Target sequence, an ANTAR domain-containing protein from Mycobacterium sp. IEC1808: METAHPRPDWPADSGVWQATGIIMNRFDLDSEHALDVLRRMSQRCMRPMWRVAEEVIRHNDPVRAFQRLEEDGLGPG
Starting binder, a 77-residue minibinder: MSEEEEEEEEEDRKARVQLDMLEIAIRPIIEQAKNMSEESREEMIENLTEAAEELEEQGAEEAAEMLKEAIKTLREA

ANTAR domains are best known as RNA-binding modules in bacterial regulators. Everything reported here, the structures as well as the changes in binding, comes from computation and not from measurement.

The site on the target combines helix and loop. Its greasy parts are F27, L29, V37, M41, P62, V63 and F66. Around them sit charged residues: R26, R40, R44 and R64 are positive, while D28, D30, D36, D61, E70 and E71 are negative. The starting binder meets this surface mostly with its helix 1. M21 and I24 rest on the greasy parts, E23 forms a salt bridge with the target's R44, and Q32 hydrogen-bonds to the backbone of D28 and D30 in the loop. Each variant below changes the running best, which is the best design so far.

### Variant 1: K14G and E23D

Both changes are in the binder's helix 1. K14 only grazes the target's Q67, while E23 holds a salt bridge with the target's R44. Following K14G and E23D, how does the binder compare with the running best in its predicted binding?

Result: It is predicted to bind comparably, so the running best stays as it was. D23 keeps the salt bridge with R44, and G14 has no lasting contact. Aspartate is shorter than glutamate but carries the same negative charge, which probably explains why little changes.

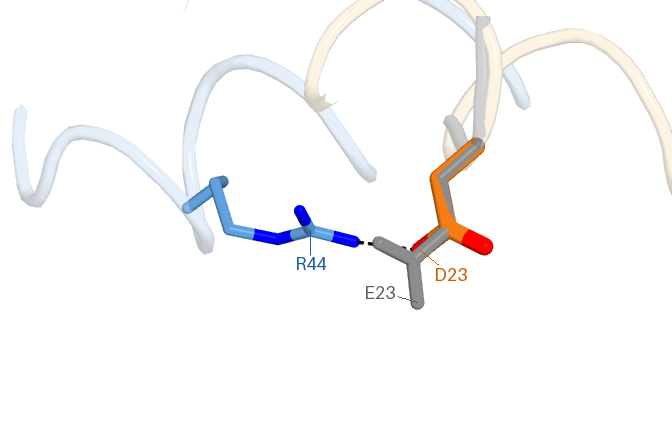
Close-up of E23->D beside the target's R44, with the old side chain in gray, the new one in orange and the target in blue. In every panel, a dashed line is a polar contact in that particular model; the text follows the consensus of the predictions, so the two can differ.

### Variant 2: M21K

M21 sits mid-helix 1, against the target's F27, M41, P62, V63 and F66. Which direction does predicted binding move with M21->K?

Result: Downward, and the change is not kept. K21 makes no lasting contact with the target, although M44 on helix 2 now touches D28. The likely reason is polarity: a charged lysine is a poor replacement for a nonpolar side chain among so many greasy neighbors.

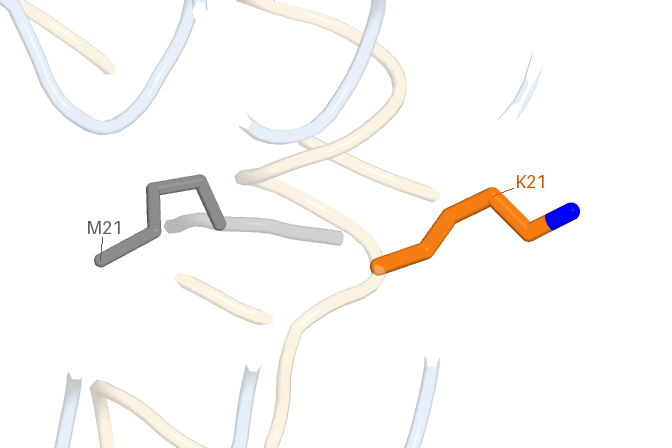
Close-up of M21->K, with the old binder laid onto the new pose; no target residue is close enough to be drawn.

### Variant 3: E31R and Q32E

These neighbors sit near the end of helix 1. E31 lies close to the target's D36, a pairing of like charges. Q32 hydrogen-bonds to the backbone of D28 and D30 and touches L29 and H33. Up, down or flat: predicted binding after E31->R and Q32->E?

Result: Down, by a wide margin, and the running best is unchanged. The modelled pose is too uncertain to read new contacts from. One plausible problem is that E32 brings a negative charge to a loop that already holds D28 and D30. The two changes came together, so neither can be blamed alone.

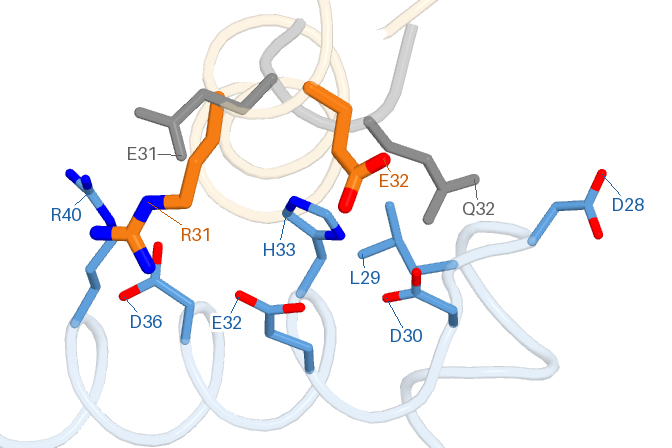
Close-up of E31->R and Q32->E, laid onto the earlier design's pose, with target residues including D28, D30, H33 and D36.

### Variant 4: I24L and Q32L

I24 sits in the middle of helix 1, touching the target's V37, R40, M41, R44 and F66. Q32 makes the loop contacts described above. If I24->L and Q32->L were made, would you expect a stronger or weaker binder?

Result: Weaker by prediction, and by a large step; the change is dropped. The pose can't be trusted in detail. Leucine at 32 cannot make glutamine's side-chain hydrogen bonds, which may be part of the cost. What I24->L contributes is unclear, since it is a swap between two nonpolar residues of equal size.

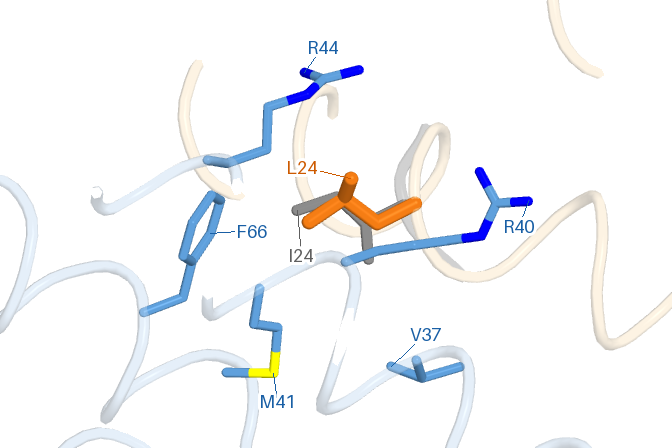
Close-up of I24->L with the target's V37, R40, M41, R44 and F66.

### Variant 5: A25S and P28Q

On helix 1, A25 rests against the target's F27, and P28 touches H33, D36, V37 and R40. True or false: A25->S with P28->Q is predicted to make the binder weaker?

Result: True, it is predicted to become weaker, and the running best stands. No reliable pose shows where the new side chains go. Both changes swap a nonpolar residue for a polar one, which may suit F27 and V37 less well, but the pair can't be separated.

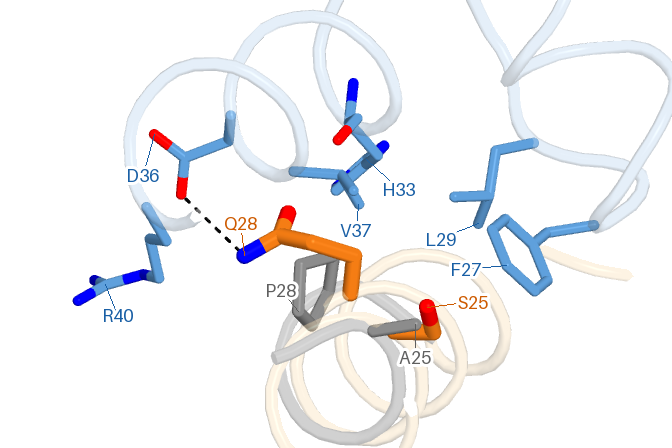
Close-up of A25->S and P28->Q with target residues including F27, H33, D36, V37 and R40.

### Variant 6: Q32L

This variant changes Q32 alone, the residue that hydrogen-bonds to the backbone of the target's D28 and D30 and touches L29 and H33. How is the Q32->L variant predicted to fare against the running best?

Result: It fares worse, and Q32 stays. The new pose is again uncertain, but here the effect belongs to one position. Leucine is similar in size to glutamine but can't hydrogen-bond through its side chain, so the lost loop contacts are the likely cause.

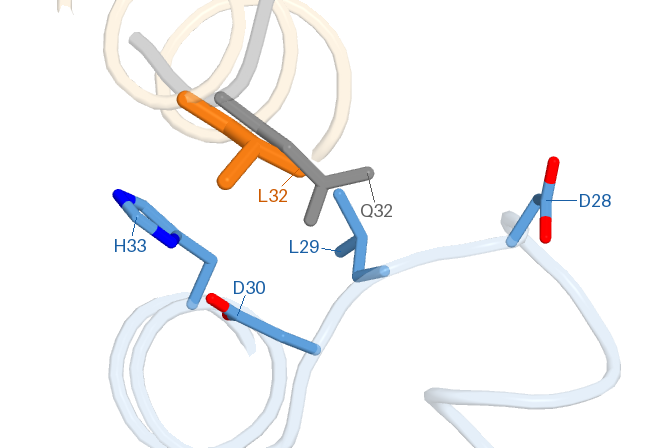
Close-up of Q32->L with the target's D28, L29, D30 and H33.

### Variant 7: A25Q, P28R, I29F and Q32Y

Four changes fall along the later part of helix 1. A25 touches the target's F27, P28 touches H33, D36, V37 and R40, I29 touches L29, and Q32 holds the loop. Following all four, how does the binder compare with the running best in predicted binding?

Result: It is predicted to bind far worse, and nothing carries forward. The model gives no dependable view of the new contacts. R28 would put a positive charge near the target's R40, a possible source of strain, but with four changes at once no single culprit can be named.

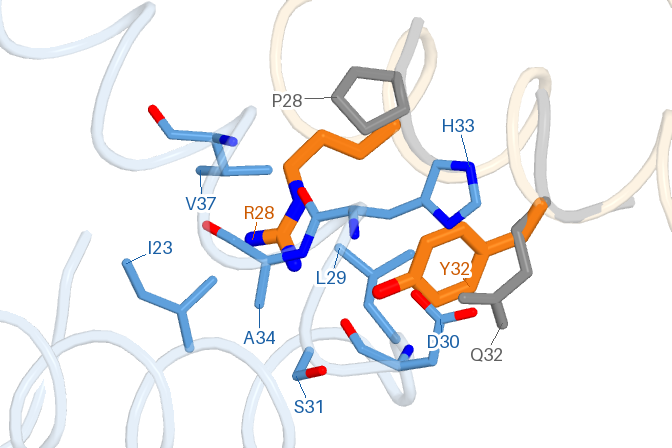
Close-up of P28->R and Q32->Y, laid onto the earlier design's pose, with target residues including L29, D30, H33 and V37.

### Variant 8: E23Q and Q32V

E23 is the salt-bridge partner of the target's R44, and Q32 is the loop-binding residue. Which direction does predicted binding move with E23->Q and Q32->V?

Result: Sharply downward, so the running best remains. The contacts can't be read with confidence. Q23 has no charge to offer R44, and V32 has no side-chain hydrogen bonds to offer the loop. Either loss could matter, and this variant doesn't divide the blame.

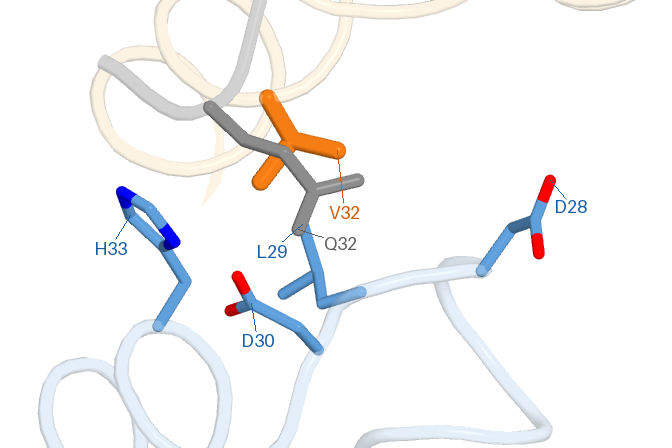
Close-up of Q32->V with the target's D28, L29, D30 and H33.

### Variant 9: L19Y and R27E

L19, on helix 1, has no lasting contact with the target. R27, on the same helix, lies against the target's R40, positive beside positive. Up, down or flat: predicted binding after L19->Y and R27->E?

Result: Up, and this variant becomes the running best. E27 now forms a salt bridge with R40, while Y19 still makes no lasting contact. Turning a like-charge clash into an opposite-charge pair is the likely gain, though L19->Y came along and can't be ruled out.

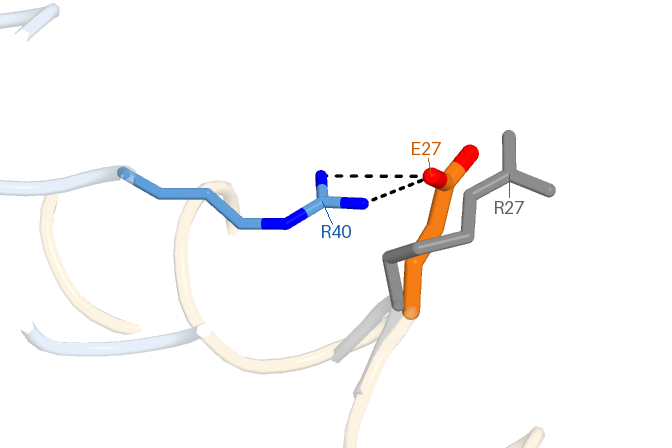
Close-up of R27->E beside the target's R40.

### Variant 10: Q18E and P28I

Q18, on helix 1, just brushes the target's V63. P28 now touches D36, V37 and R40. If Q18->E and P28->I were made, would you expect a stronger or weaker binder?

Result: Stronger by prediction, and by a large step; this is the new running best. I28 reaches L29 and H33 as well as the old neighbors, and E18 hydrogen-bonds to Q67. On helix 2, N47 gains a hydrogen bond to D28. Isoleucine's larger nonpolar side chain probably helps, but the share owed to E18 is unknown.

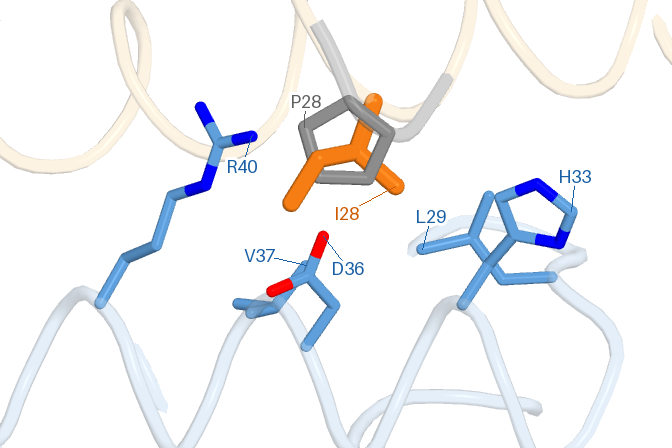
Close-up of P28->I with the target's L29, H33, D36, V37 and R40.

### Variant 11: S40G

S40 is on helix 2 and makes no lasting contact with the target. True or false: S40->G is predicted to make the binder weaker?

Result: True, and much weaker, so S40 stays. G40 itself only grazes D28. Elsewhere, the binder's Q58 loses its hydrogen bonds to the target's R26 and D61, and E43 now sits near D28, negative beside negative. These shifts may contribute, but the contacts don't fully explain so large a drop.

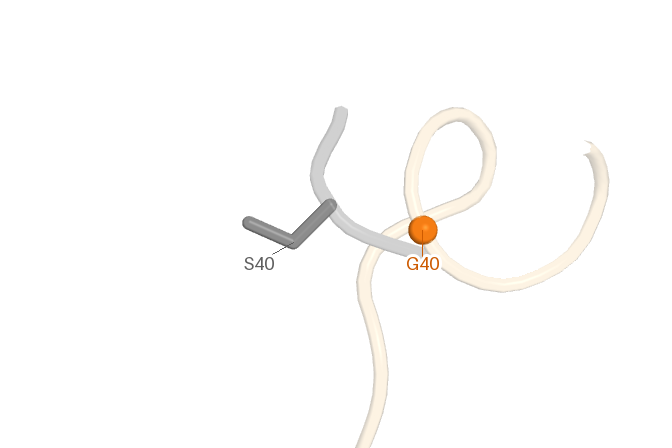
Close-up of S40->G; no target residue is close enough to be drawn.

### Variant 12: L22R

L22, on helix 1, lies at the fringe of the target's F27 and V63. How is the L22->R variant predicted to fare against the running best?

Result: It fares far worse, and the change is not kept. R22 finds no lasting contact, and E18 loses its hydrogen bond to Q67. A long, charged arginine probably sits poorly beside nonpolar F27 and V63.

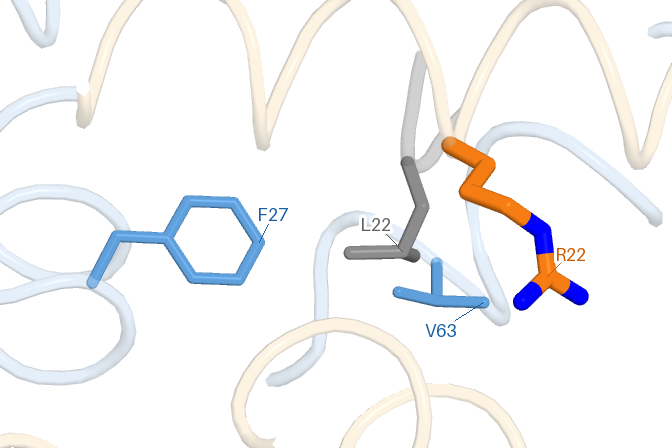
Close-up of L22->R with the target's F27 and V63.

### Variant 13: K14M

K14, near the beginning of helix 1, has only slight contact with the target's Q67. Following K14->M, how does the binder compare with the running best in predicted binding?

Result: It is predicted to bind far worse, and K14 stays. M14 gains no lasting contact and the whole pose shifts. V17 loses Q67, M21 loses V63 and I24 loses V37. Those losses fit the outcome, but the contacts don't show why this one change should trigger them.

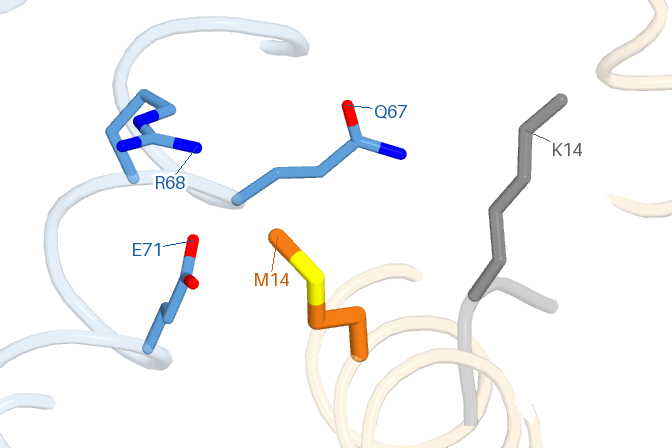
Close-up of K14->M with the target's Q67, R68 and E71.

### Variant 14: E18Q, E27N, I28P and L55F

Three changes are on helix 1, where E18 hydrogen-bonds to the target's Q67, E27 pairs with R40, and I28 covers L29, H33, D36, V37 and R40. The fourth is on helix 2, where L55 touches V63. Which direction does predicted binding move with these four?

Result: Steeply downward, and the running best is kept. Q18 and F55 have no lasting contacts, N27 only skims R40, and P28 no longer reaches L29. Uncharged asparagine can't replace glutamate's salt bridge, a likely part of the loss, but the four effects can't be untangled.

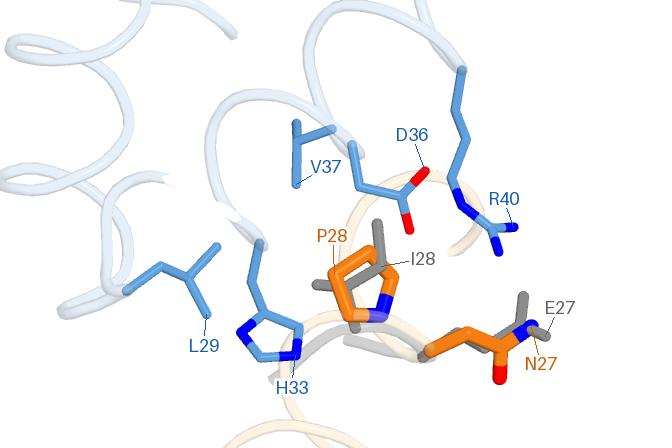
Close-up of E27->N and I28->P with the target's L29, H33, D36, V37 and R40.

### Variant 15: D20M

D20, on helix 1, forms a salt bridge with the target's R44. Up, down or flat: predicted binding after D20->M?

Result: Up, and D20->M joins the running best. M20 rests against F66 and E70 in place of the salt bridge. Methionine is larger and nonpolar, so contact with the aromatic F66 probably outweighs the lost charge pair.

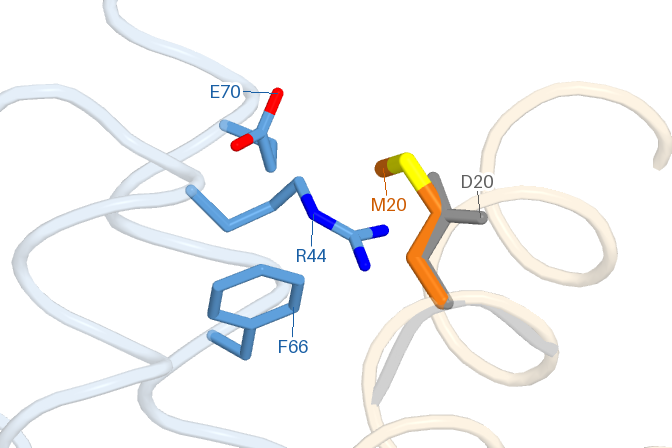
Close-up of D20->M with the target's R44, F66 and E70.

### Variant 16: E18L

E18, on helix 1, hydrogen-bonds to the target's Q67. If E18->L were made, would you expect a stronger or weaker binder?

Result: Weaker by prediction, and by a large step, so E18 stays. The pose moves: L18 settles against the target's H59, and V17 loses F66, Q67 and E70. Leucine can't hydrogen-bond to Q67 through its side chain, which may be why the old arrangement isn't held.

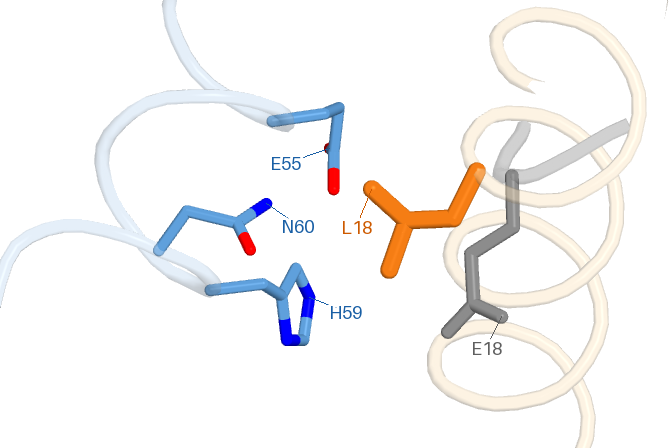
Close-up of E18->L, with the old binder laid onto the new pose, and the target's E55, H59 and N60.

### Variant 17: K14P, E27Q, L48K and E54D

On helix 1, K14 grazes the target's Q67 and E27 pairs with R40. On helix 2, L48 rests on F27 and E54 forms a salt bridge with R26. True or false: these four changes are predicted to make the binder weaker?

Result: True, and far weaker; none is kept. The pose is too uncertain to show new contacts. Q27 gives up the charge that pairs with R40, and K48 puts a charge where a nonpolar residue met F27. Both are reasonable suspects, but neither is isolated.

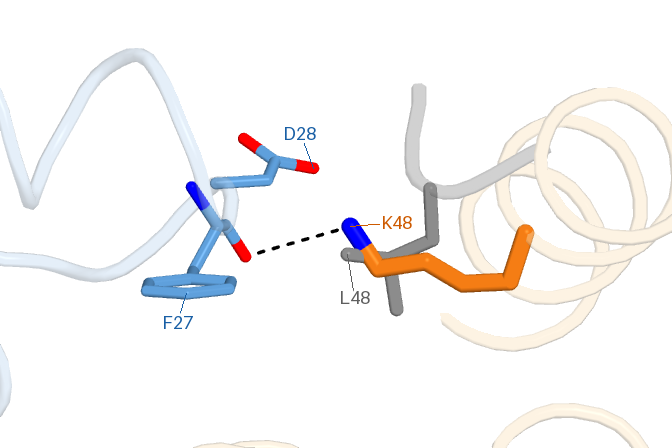
Close-up of L48->K with the target's F27 and D28.

### Variant 18: V17I, M44T, A51S and L55Y

V17, on helix 1, touches the target's F66, Q67 and E70. The rest are on helix 2: M44 touches D28, A51 touches R26, and L55 touches R26 and V63. How is this variant predicted to fare against the running best?

Result: It fares far worse, and the running best holds. I17 keeps all three of V17's contacts, while T44, S51 and Y55 keep none of theirs. Suspicion therefore falls on the helix 2 changes, which together strip away much of that helix's contact, though they can't be ranked.

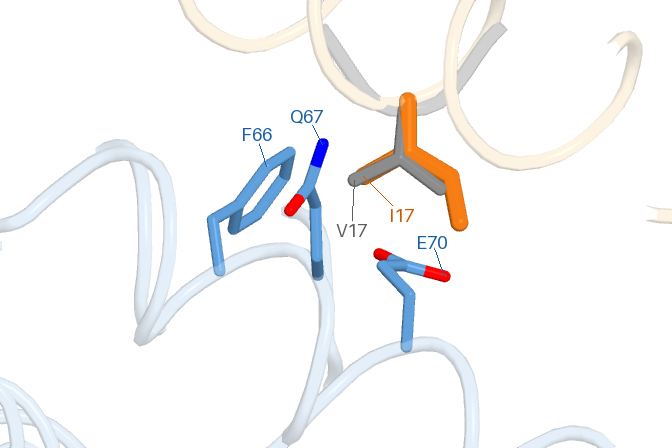
Close-up of V17->I with the target's F66, Q67 and E70.

### Variant 19: V17I, E31K, T49E and A77L

V17 touches the target's F66, Q67 and E70, and E31, also on helix 1, sits near D36, negative beside negative. T49 on helix 2 and A77 in the end loop have no lasting contact. Following these four changes, how does the binder compare with the running best in predicted binding?

Result: It is predicted to bind better, and it becomes the running best. I17 keeps its neighbors, and K31 rests on H33, though it also lies near the positive R40. E49 and L77 still touch nothing lasting. Removing the like-charge pairing with D36 may help, but no change here is isolated.

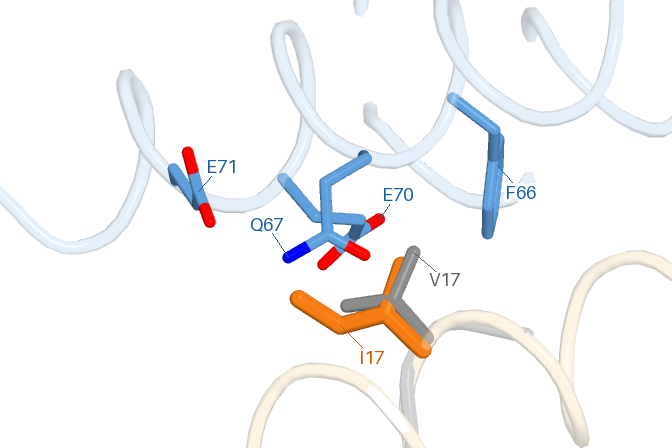
Close-up of V17->I with the target's F66, Q67, E70 and E71.

This last variant is the best design overall, predicted to bind far better than the start.

Final binder: MSEEEEEEEEEDRKARIEYMMLEIAIEIIIKQAKNMSEESREEMIENLEEAAEELEEQGAEEAAEMLKEAIKTLREL

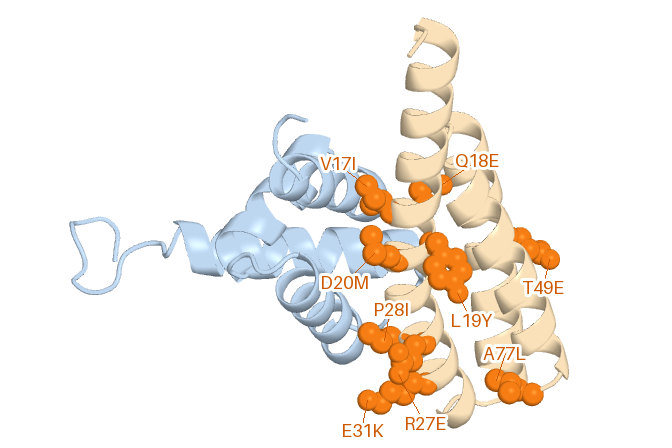
The whole final complex, with the target in pale blue, the binder in pale orange and the side chains that differ from the start as orange spheres.

### What this target wants from a binder

The predictions favor a helix with a nonpolar face. Positions 17, 20, 21, 24 and 28 carry it, meeting the target's V37, M41, V63 and F66. Methionine does well at 20, and lysine does poorly at 21. Isoleucine appears in the better designs at 28, though always tested with other changes. Position 22 also favors a nonpolar residue over arginine.

Around that face, the predictions favor negative charge opposite the target's arginines. E23 pairs with R44, where aspartate seems an acceptable substitute, and E27 pairs with R40. Positive or uncharged residues at 27 appear only in the weaker designs, though always alongside other differences.

Position 32 favors glutamine, which can hydrogen-bond to the loop at D28 and D30. Leucine alone is predicted to hurt, and every other replacement tried there came in a weaker combination. At 18, glutamate is favored over leucine, yet the final design no longer shows its bond to Q67, so the reason remains open.

Helix 2 adds support through M44, N47, L48, E54, L55 and Q58. Changes to several of these were costly only in groups, so their separate worth is unsettled. The predictions also advise care at K14 and S40, where a single change was costly despite little direct contact. Above all, they advise against placing charge on the nonpolar face, or like charges side by side.